# Designing a minibinder for an Mss4-like protein

The target is an Mss4-like protein from Neocallimastigaceae.

Target sequence: MVEYLLYKNSSKEELIEKENNTNSRNIYCPVCNCIVLRKNAVTANETKDEFTTTVPLPGNNDKMNFAEESPFFWEAKNQFTFENVGVSKSTGDGKRYLSCADCDFGPIGKIENNTKYLISADRVRYSLQ

Starting binder sequence: NGELLYEVFTTSKERAERIYRRIMRRLMEEGGMTEEQVRKKYRLRIIVEENYGRMFRITLNKQ

Predicted complex (target, then binder):
Amino acid sequence: MVEYLLYKNSSKEELIEKENNTNSRNIYCPVCNCIVLRKNAVTANETKDEFTTTVPLPGNNDKMNFAEESPFFWEAKNQFTFENVGVSKSTGDGKRYLSCADCDFGPIGKIENNTKYLISADRVRYSLQ
Amino acid sequence: NGELLYEVFTTSKERAERIYRRIMRRLMEEGGMTEEQVRKKYRLRIIVEENYGRMFRITLNKQ
Repeated sequence: MVEYLLYKNSSKEELIEKENNTNSRNIYCPVCNCIVLRKNAVTANETKDEFTTTVPLPGNNDKMNFAEESPFFWEAKNQFTFENVGVSKSTGDGKRYLSCADCDFGPIGKIENNTKYLISADRVRYSLQ
Repeated sequence: NGELLYEVFTTSKERAERIYRRIMRRLMEEGGMTEEQVRKKYRLRIIVEENYGRMFRITLNKQ
């Protein structure tokens, strides 16, 4: 059994390395457990924000409306920061959303201004240490 | 020049190849299409991005 730290069971002190404002833990898909980001790869963007979407996947006609406020985001500078990530364009709003590359679970984040790759801190899982 | 519908970034060649095949299979099954028919409607590619280490990019475009 593989165990992970859930956002709800954590504190910012456990997740954010203060000197560099970076993730202190690896970050994983909550469904298939593939690694999304290695520790020290991204910075905390502490803006609370809502994101809602139907995430259109290739060949998937099921649409799922969902609205969730993210407590904060992990910010990557570009797509090459990730170990695994999928990017899709929502047919509902034209915005681009992030998902697990391996199992298609999503959204786990969004792209802002074509330059900010934002992973929602409570839609992913963390290494125990 | 077709619309980009989906793309993947992964550091694993083996994962990239698995994802490519899964996308193709999904398009065939959900569209009721052969692989040849899928390739007429879509362009699915694996691209190696060597300037940032070993990064594999999969793109799916509508044709």

All structures and outcomes here are computed rather than measured, so they are plausible but unverified predictions.

## 1. R15T, R26V, E30N, Y52D

The binder's Arg15 hydrogen-bonds to target Asn84 and forms a salt bridge with Asp102. Its Arg26 pairs with target Asp104, Glu30 bonds to the target backbone at Asn60, and Tyr52 rests against target Phe80. True or false: these four changes strengthen binding?

False; predicted binding gets much weaker, and the starting design remains the current lead. Thr15 only touches target Asp102, and the other three positions lose steady contact. Removing two positive partners from an acidic target loop probably contributes.

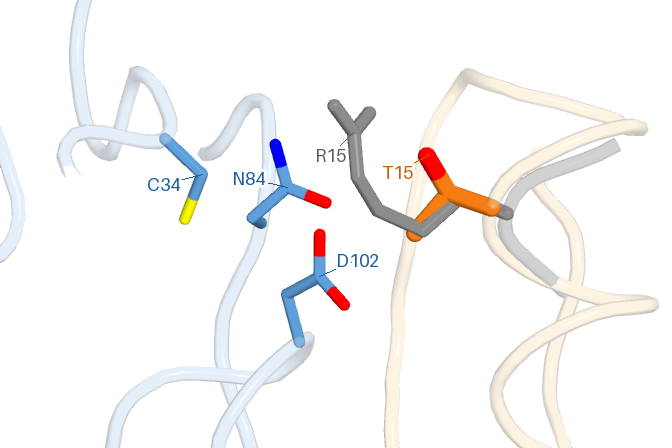
R15T is shown near target Cys34, Asn84 and Asp102, with the old side chain gray, the new one orange and target residues blue. Here and below, any dashes link polar atoms that lie close in one sampled model; the discussion ignores those that don't recur across predictions.

## 2. K62L

Lys62, on the binder's third strand, has no lasting target contact. Would you estimate that K62L strengthens, weakens or preserves binding?

It preserves binding, by this prediction, and is not kept. Leucine makes no steady contact either, which may explain the indifference.

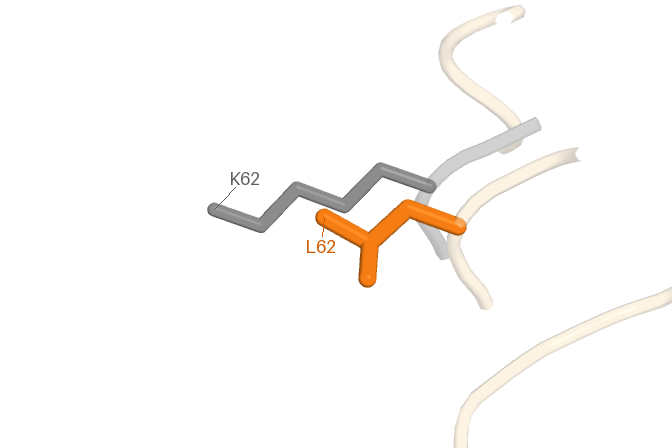
K62L is shown with no target residue close enough to draw.

## 3. Y6F, F9T, T10K, Y52I

On the binder's first strand, Tyr6 lies against target Pro58 and Gly86 to Ser88 and hydrogen-bonds to Asp104. Binder Phe9 covers target Gln79, Val85 and Val87, Thr10 bonds to target Glu83 and Asn84, and Tyr52 meets target Phe80. What do these changes do to binding?

They greatly weaken predicted binding and are dropped. No reliable bound arrangement emerges. Losing the Phe9 ring may uncover the target's valines, though no change is isolated.

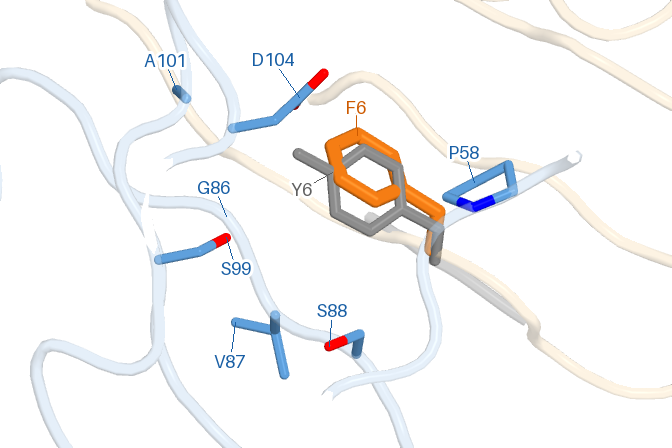
Y6F is overlaid on the earlier pose, near target Pro58, Gly86 to Ser88 and Asp104.

## 4. E7V, V8F, R15F, M55F

The binder's Glu7 pairs backbones with target Val87, Val8 touches target Ala101, Arg15 holds target Asn84 and Asp102, and Met55 meets target Phe80. How does this mutant bind compared with the current lead?

It is predicted to bind far more weakly and is discarded. Val7 keeps the backbone bond, while Phe8 and Phe55 add contacts with target Gly86 and Gln79, respectively. However, Phe15 cannot make arginine's polar bonds, and binder Tyr6 loses several contacts, perhaps crowded by Phe8.

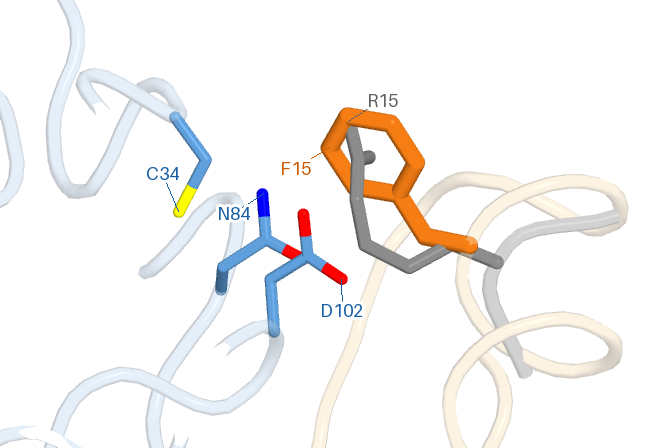
R15F is shown beside target Cys34, Asn84 and Asp102.

## 5. T10N, S12D, E29R, E30Q

Binder Thr10 hydrogen-bonds to target Glu83 and Asn84, and Glu30 to target Asn60; the binder's Ser12 and Glu29 have no steady partners. Imagine a binder differing only by these changes: how would its affinity compare?

Its predicted affinity is higher, and it becomes the current lead. Asn10 keeps only the Asn84 bond, and Gln30 releases Asn60. Binder Phe9 gains target Phe80, Thr11 adds a bond to the target's Glu83 backbone, and Arg15 reaches target Cys34, though some other contacts lapse. The first strand may sit better, but no single change can be credited.

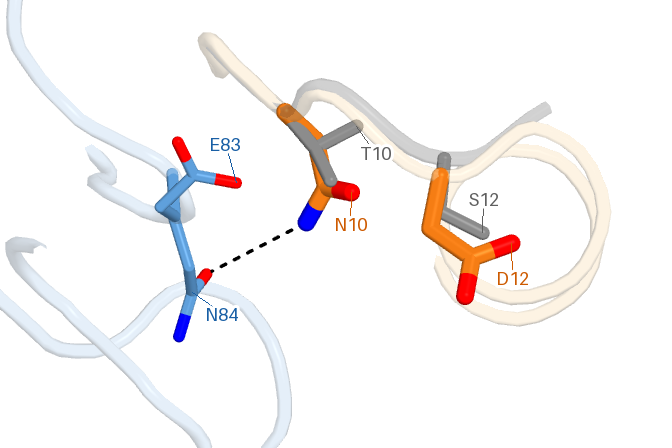
T10N and S12D are shown with target Glu83 and Asn84.

## 6. E50P

Glu50 sits in a binder loop without steadily touching the target. True or false: E50P strengthens binding?

True, predicted binding improves, and the change is kept. Pro50 makes no lasting contact itself, but neighboring Glu49 now rests on target Phe80. Proline restricts the backbone and may hold this loop in a useful shape.

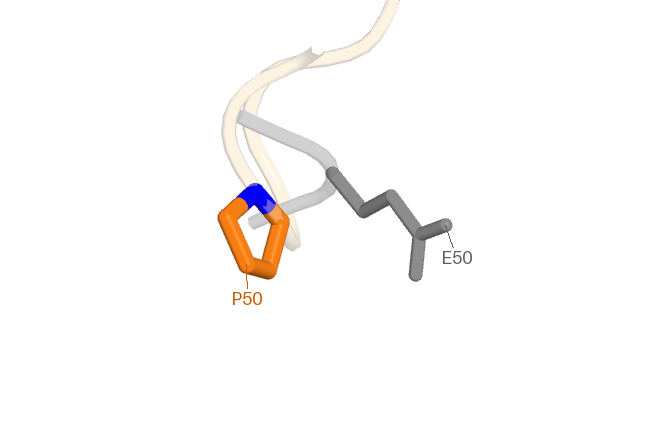
E50P is shown with no target residue within drawing range.

## 7. N10T, E14R, R29E, P50E

Binder Asn10 bonds to target Asn84, while the binder's Glu14, Arg29 and Pro50 lack steady contacts. What is your best estimate: do these changes strengthen, weaken or preserve binding?

They weaken it greatly, by this prediction, and are rejected. Thr10 still bonds to Asn84, and the small contact shifts elsewhere hardly explain the drop. Undoing the helpful Pro50 probably plays a part.

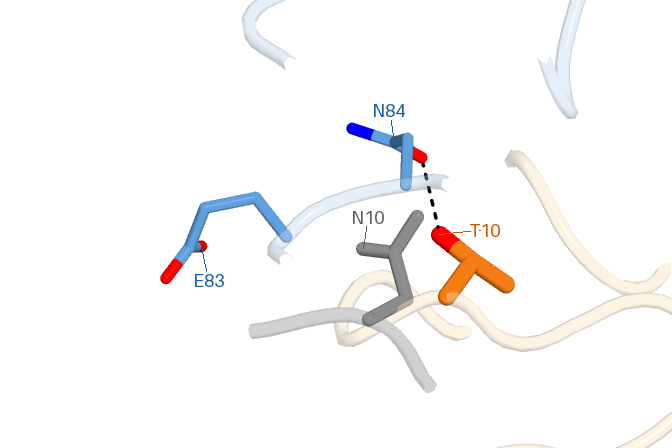
N10T is shown with target Glu83 and Asn84.

## 8. Y6S, V8E, F9L, T11K

The binder's Tyr6 lies along target Gly86 to Ser88, and Val8 touches target Ala101. Its Phe9 fits among target Gln79, Phe80, Val85 and Val87, and its Thr11 bonds to target Glu83. What do these changes do to binding?

They sharply weaken modelled binding and are not kept. The binder cannot be placed with confidence. Smaller side chains at 6 and 9 probably sacrifice packing, while Glu8 brings negative charge toward the acidic loop.

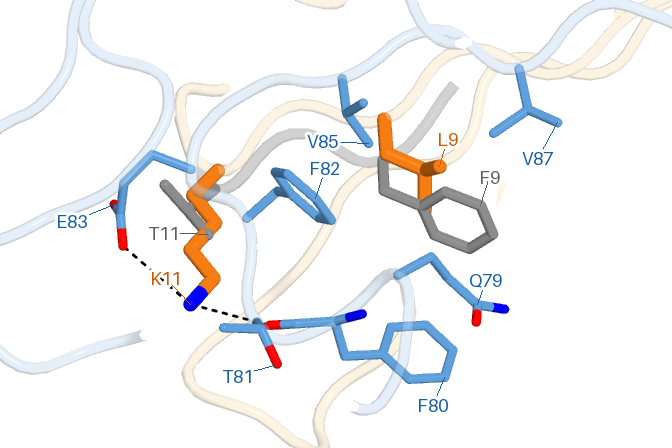
F9L and T11K are shown with target Gln79 to Glu83, Val85 and Val87.

## 9. E3L, R15M, I19L, R26Y

Binder Glu3 grazes target Lys89. On the binder's helix, Arg15 touches target Cys34, Ile19 sits against target Ala101 and Asp102, and Arg26 pairs with target Asp104. How does this mutant compare with the current lead?

It is expected to bind far more weakly, so the lead stands. Its position on the target is uncertain. As in the first mutant, removing two arginines may spoil the charge match.

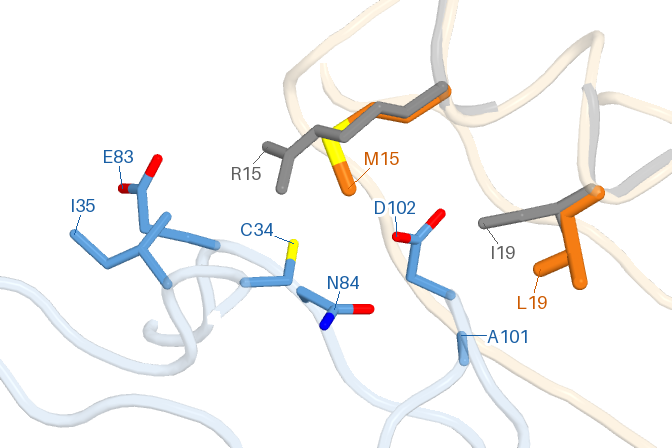
R15M and I19L are overlaid on the earlier pose, near target Cys34, Asn84, Ala101 and Asp102.

## 10. L5Q, E7S, F9V, M55S

Binder Leu5 brushes target Val87 and Ser88, and Glu7 pairs backbones with target Val87. The binder's Phe9 covers the target's valines and, like Met55, touches target Phe80. Picture a binder with just these changes: how would its affinity compare?

Its computed affinity is much lower, and it is set aside. No dependable complex is found. Shrinking Phe9 and Met55 plausibly strips nonpolar cover from around Phe80.

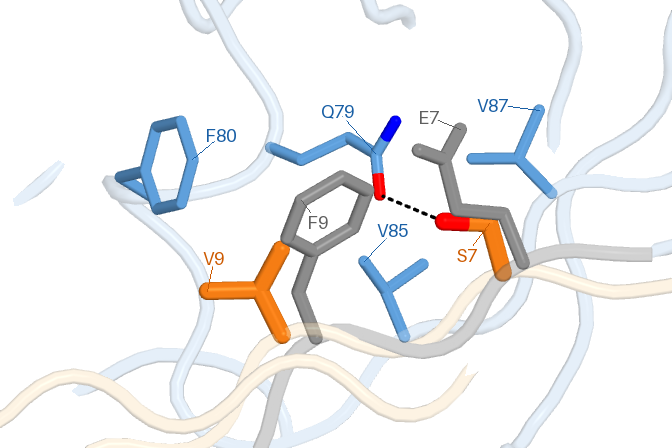
F9V and E7S are shown with target Gln79, Phe80, Val85 and Val87.

## 11. T34S, I46M, I47R, F56V

Thr34 lies in a binder loop, Ile46 and Ile47 on its second strand, and Phe56 on its third; none steadily contacts the target. True or false: these changes strengthen binding?

True, predicted binding improves, making this the current lead. The new residues also lack steady target contacts, so contacts do not explain the gain. An effect on the binder's own fold is possible.

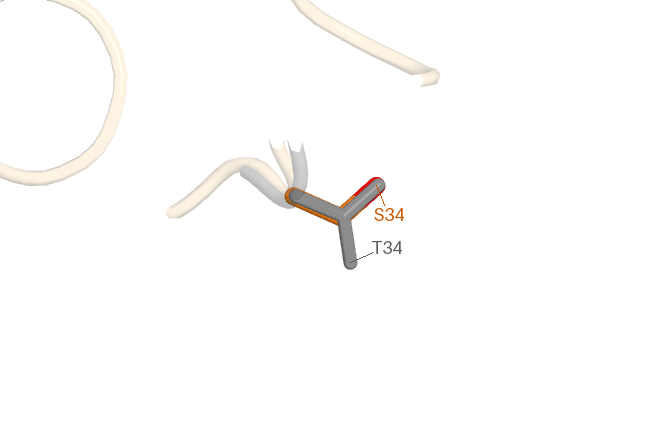
T34S is shown with the old binder laid onto the new pose and no target residue near enough to draw.

## 12. Q30E

Gln30, on the binder's helix, has no regular target partner. Would you expect Q30E to strengthen, weaken or preserve binding?

It preserves binding, by this prediction, and Gln30 stays. Glutamate finds no steady partner either, suggesting that E30Q mattered little in the fifth mutant.

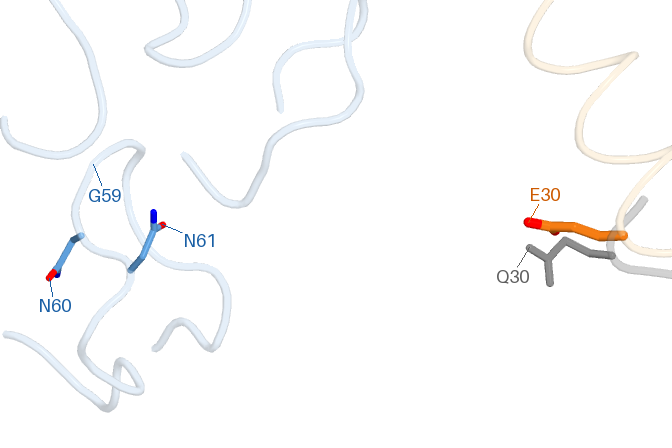
Q30E is shown with target Gly59, Asn60 and Asn61.

## 13. Y6L, F9Y, R15I, Q30R

Binder Tyr6 lines target Gly86 to Ser88, and Phe9 occupies the patch beside target Phe80. The binder's Arg15 touches target Cys34 and pairs with Asp102, while its Gln30 has no partner. What do these changes do to binding?

They weaken predicted binding severely and are dropped. Tyr9 keeps phenylalanine's contacts and Arg30 gains none, but Leu6 only skims target Val87 and Ser88, and Ile15 scarcely reaches Asp102. Positions 6 and 15 are therefore the likelier causes.

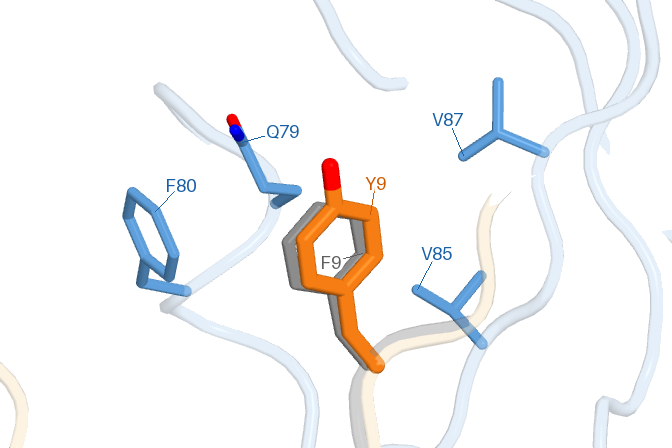
F9Y is shown with target Gln79, Phe80, Val85 and Val87.

## 14. I19Y

Ile19, on the binder's helix, nestles against target Ala101 and Asp102. How does the I19Y mutant bind compared with the current lead?

It is predicted to bind much more weakly and is rejected. Tyr19 keeps both contacts and adds a hydrogen bond to target Asp104, while binder Tyr6 gains one to target Ser99. Yet binder Arg22 loses its bond to the Ala101 backbone. The bulky ring may disturb the helix's fit by more than extra bonds can repay.

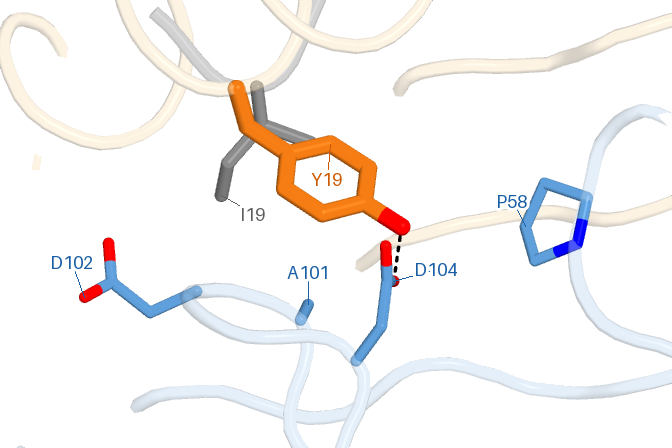
I19Y is shown with target Pro58, Ala101, Asp102 and Asp104.

## 15. F9N

Binder Phe9 contacts target Gln79, Phe80, Val85 and Val87, and pairs backbones with Val85. Imagine F9N as the only difference: how would affinity compare?

Predicted affinity is far lower, so Phe9 stays. This change alone leaves no trustworthy bound structure. Small, polar asparagine probably cannot replace a ring on this largely hydrophobic patch.

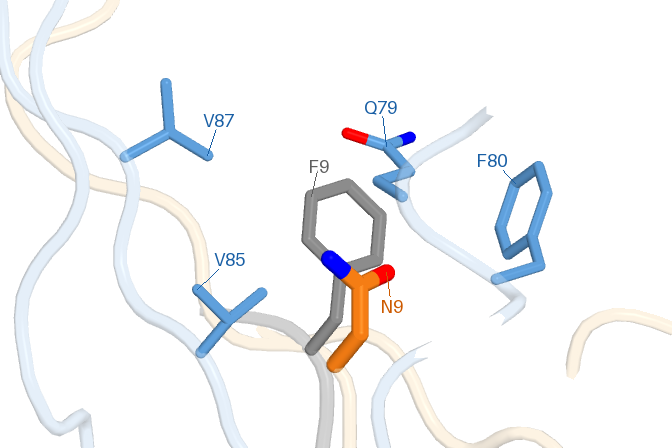
F9N is shown with target Gln79, Phe80, Val85 and Val87.

## 16. Y6F, I19L, R54E, L60A

Binder Tyr6 lies on target Gly86 to Ser88, and Ile19 on target Ala101 and Asp102. The binder's Arg54 sits near the similarly charged target Arg38, and its Leu60 has no steady target contact. True or false: these changes strengthen binding?

False; predicted binding gets much weaker, and the lead is unchanged. No convincing placement emerges. R54E should relieve repulsion, but any benefit may be outweighed by the lost Tyr6 hydroxyl, a reshaped position 19 or a fold loosened by Ala60.

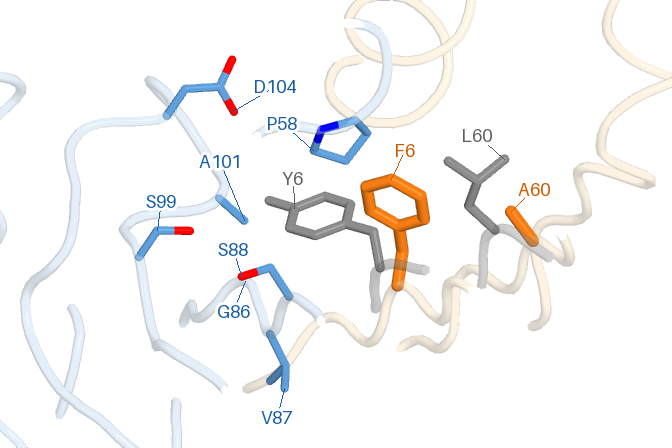
Y6F and L60A are overlaid on the earlier pose, with target Gly86 to Ser88, Ser99 and Asp104.

## 17. V8I, F9L, R15N, R22I

Binder Val8 touches target Ala101, Phe9 covers the hydrophobic patch, and Arg15 pairs with target Asp102. Binder Arg22 bonds to the target backbone at Ala101 and Asp102 and pairs with Asp104. By your estimate, do these changes strengthen, weaken or preserve binding?

They weaken it greatly, by this prediction, and are discarded. The complex is too uncertain to assign contacts. Losing the ring and both arginines probably undermines packing and charge pairing together.

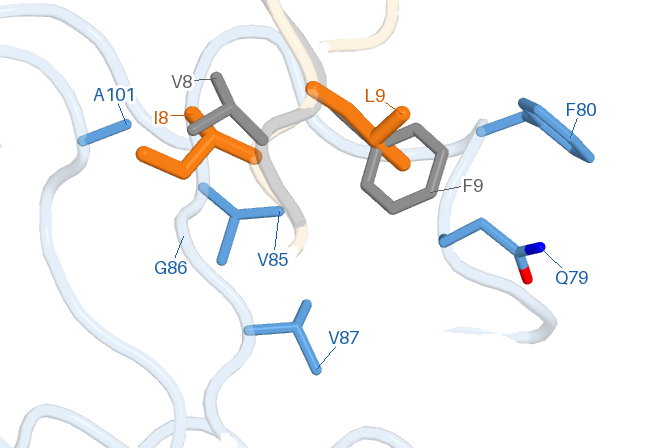
F9L and V8I are overlaid on the earlier pose, near target Phe80, Val85, Val87 and Ala101.

## The resulting design

The eleventh mutant is the overall best, with predicted binding far better than the start. It carries T10N, S12D, E29R, E30Q, T34S, I46M, I47R, E50P and F56V.

Final sequence: NGELLYEVFNTDKERAERIYRRIMRRLMRQGGMSEEQVRKKYRLRMRVEPNYGRMVRITLNKQ

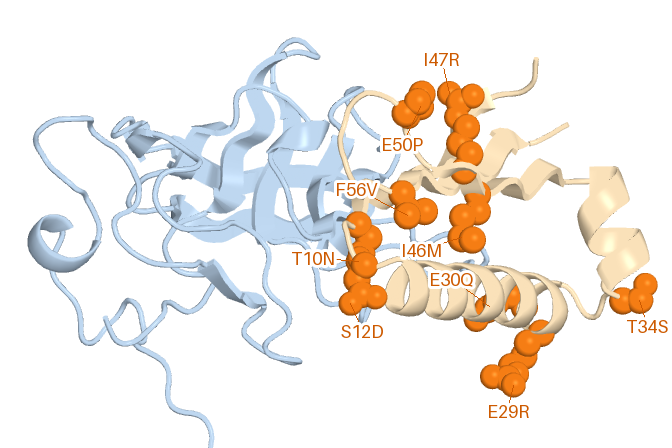
The whole final complex is shown with the target pale blue, the binder pale orange and side chains that differ from the start as orange spheres.

## What this target wants from a binder

The predictions favor a binder strand whose backbone, at positions 5, 7, 9 and the adjoining 11, pairs with target Lys89, Val87, Val85 and Glu83. An aromatic ring at 9 suits the patch formed by target Gln79, Phe80, Val85 and Val87. The binder's Tyr6, compact Val8 and hydrogen-bonding Asn10 and Thr11 appear to support it, though none is tested alone.

On the binder's helix, they favor isoleucine at 19 and, judging from combined changes, arginines at 15, 22 and 26 facing target Asp102 and Asp104. They also favor a binder loop containing Pro50, with Glu49, Tyr52 and Met55 against target Phe80.

They disfavor a small polar residue at 9, a bulky tyrosine at 19, and combinations that shrink Tyr6 or remove the arginines facing the target's acidic loop.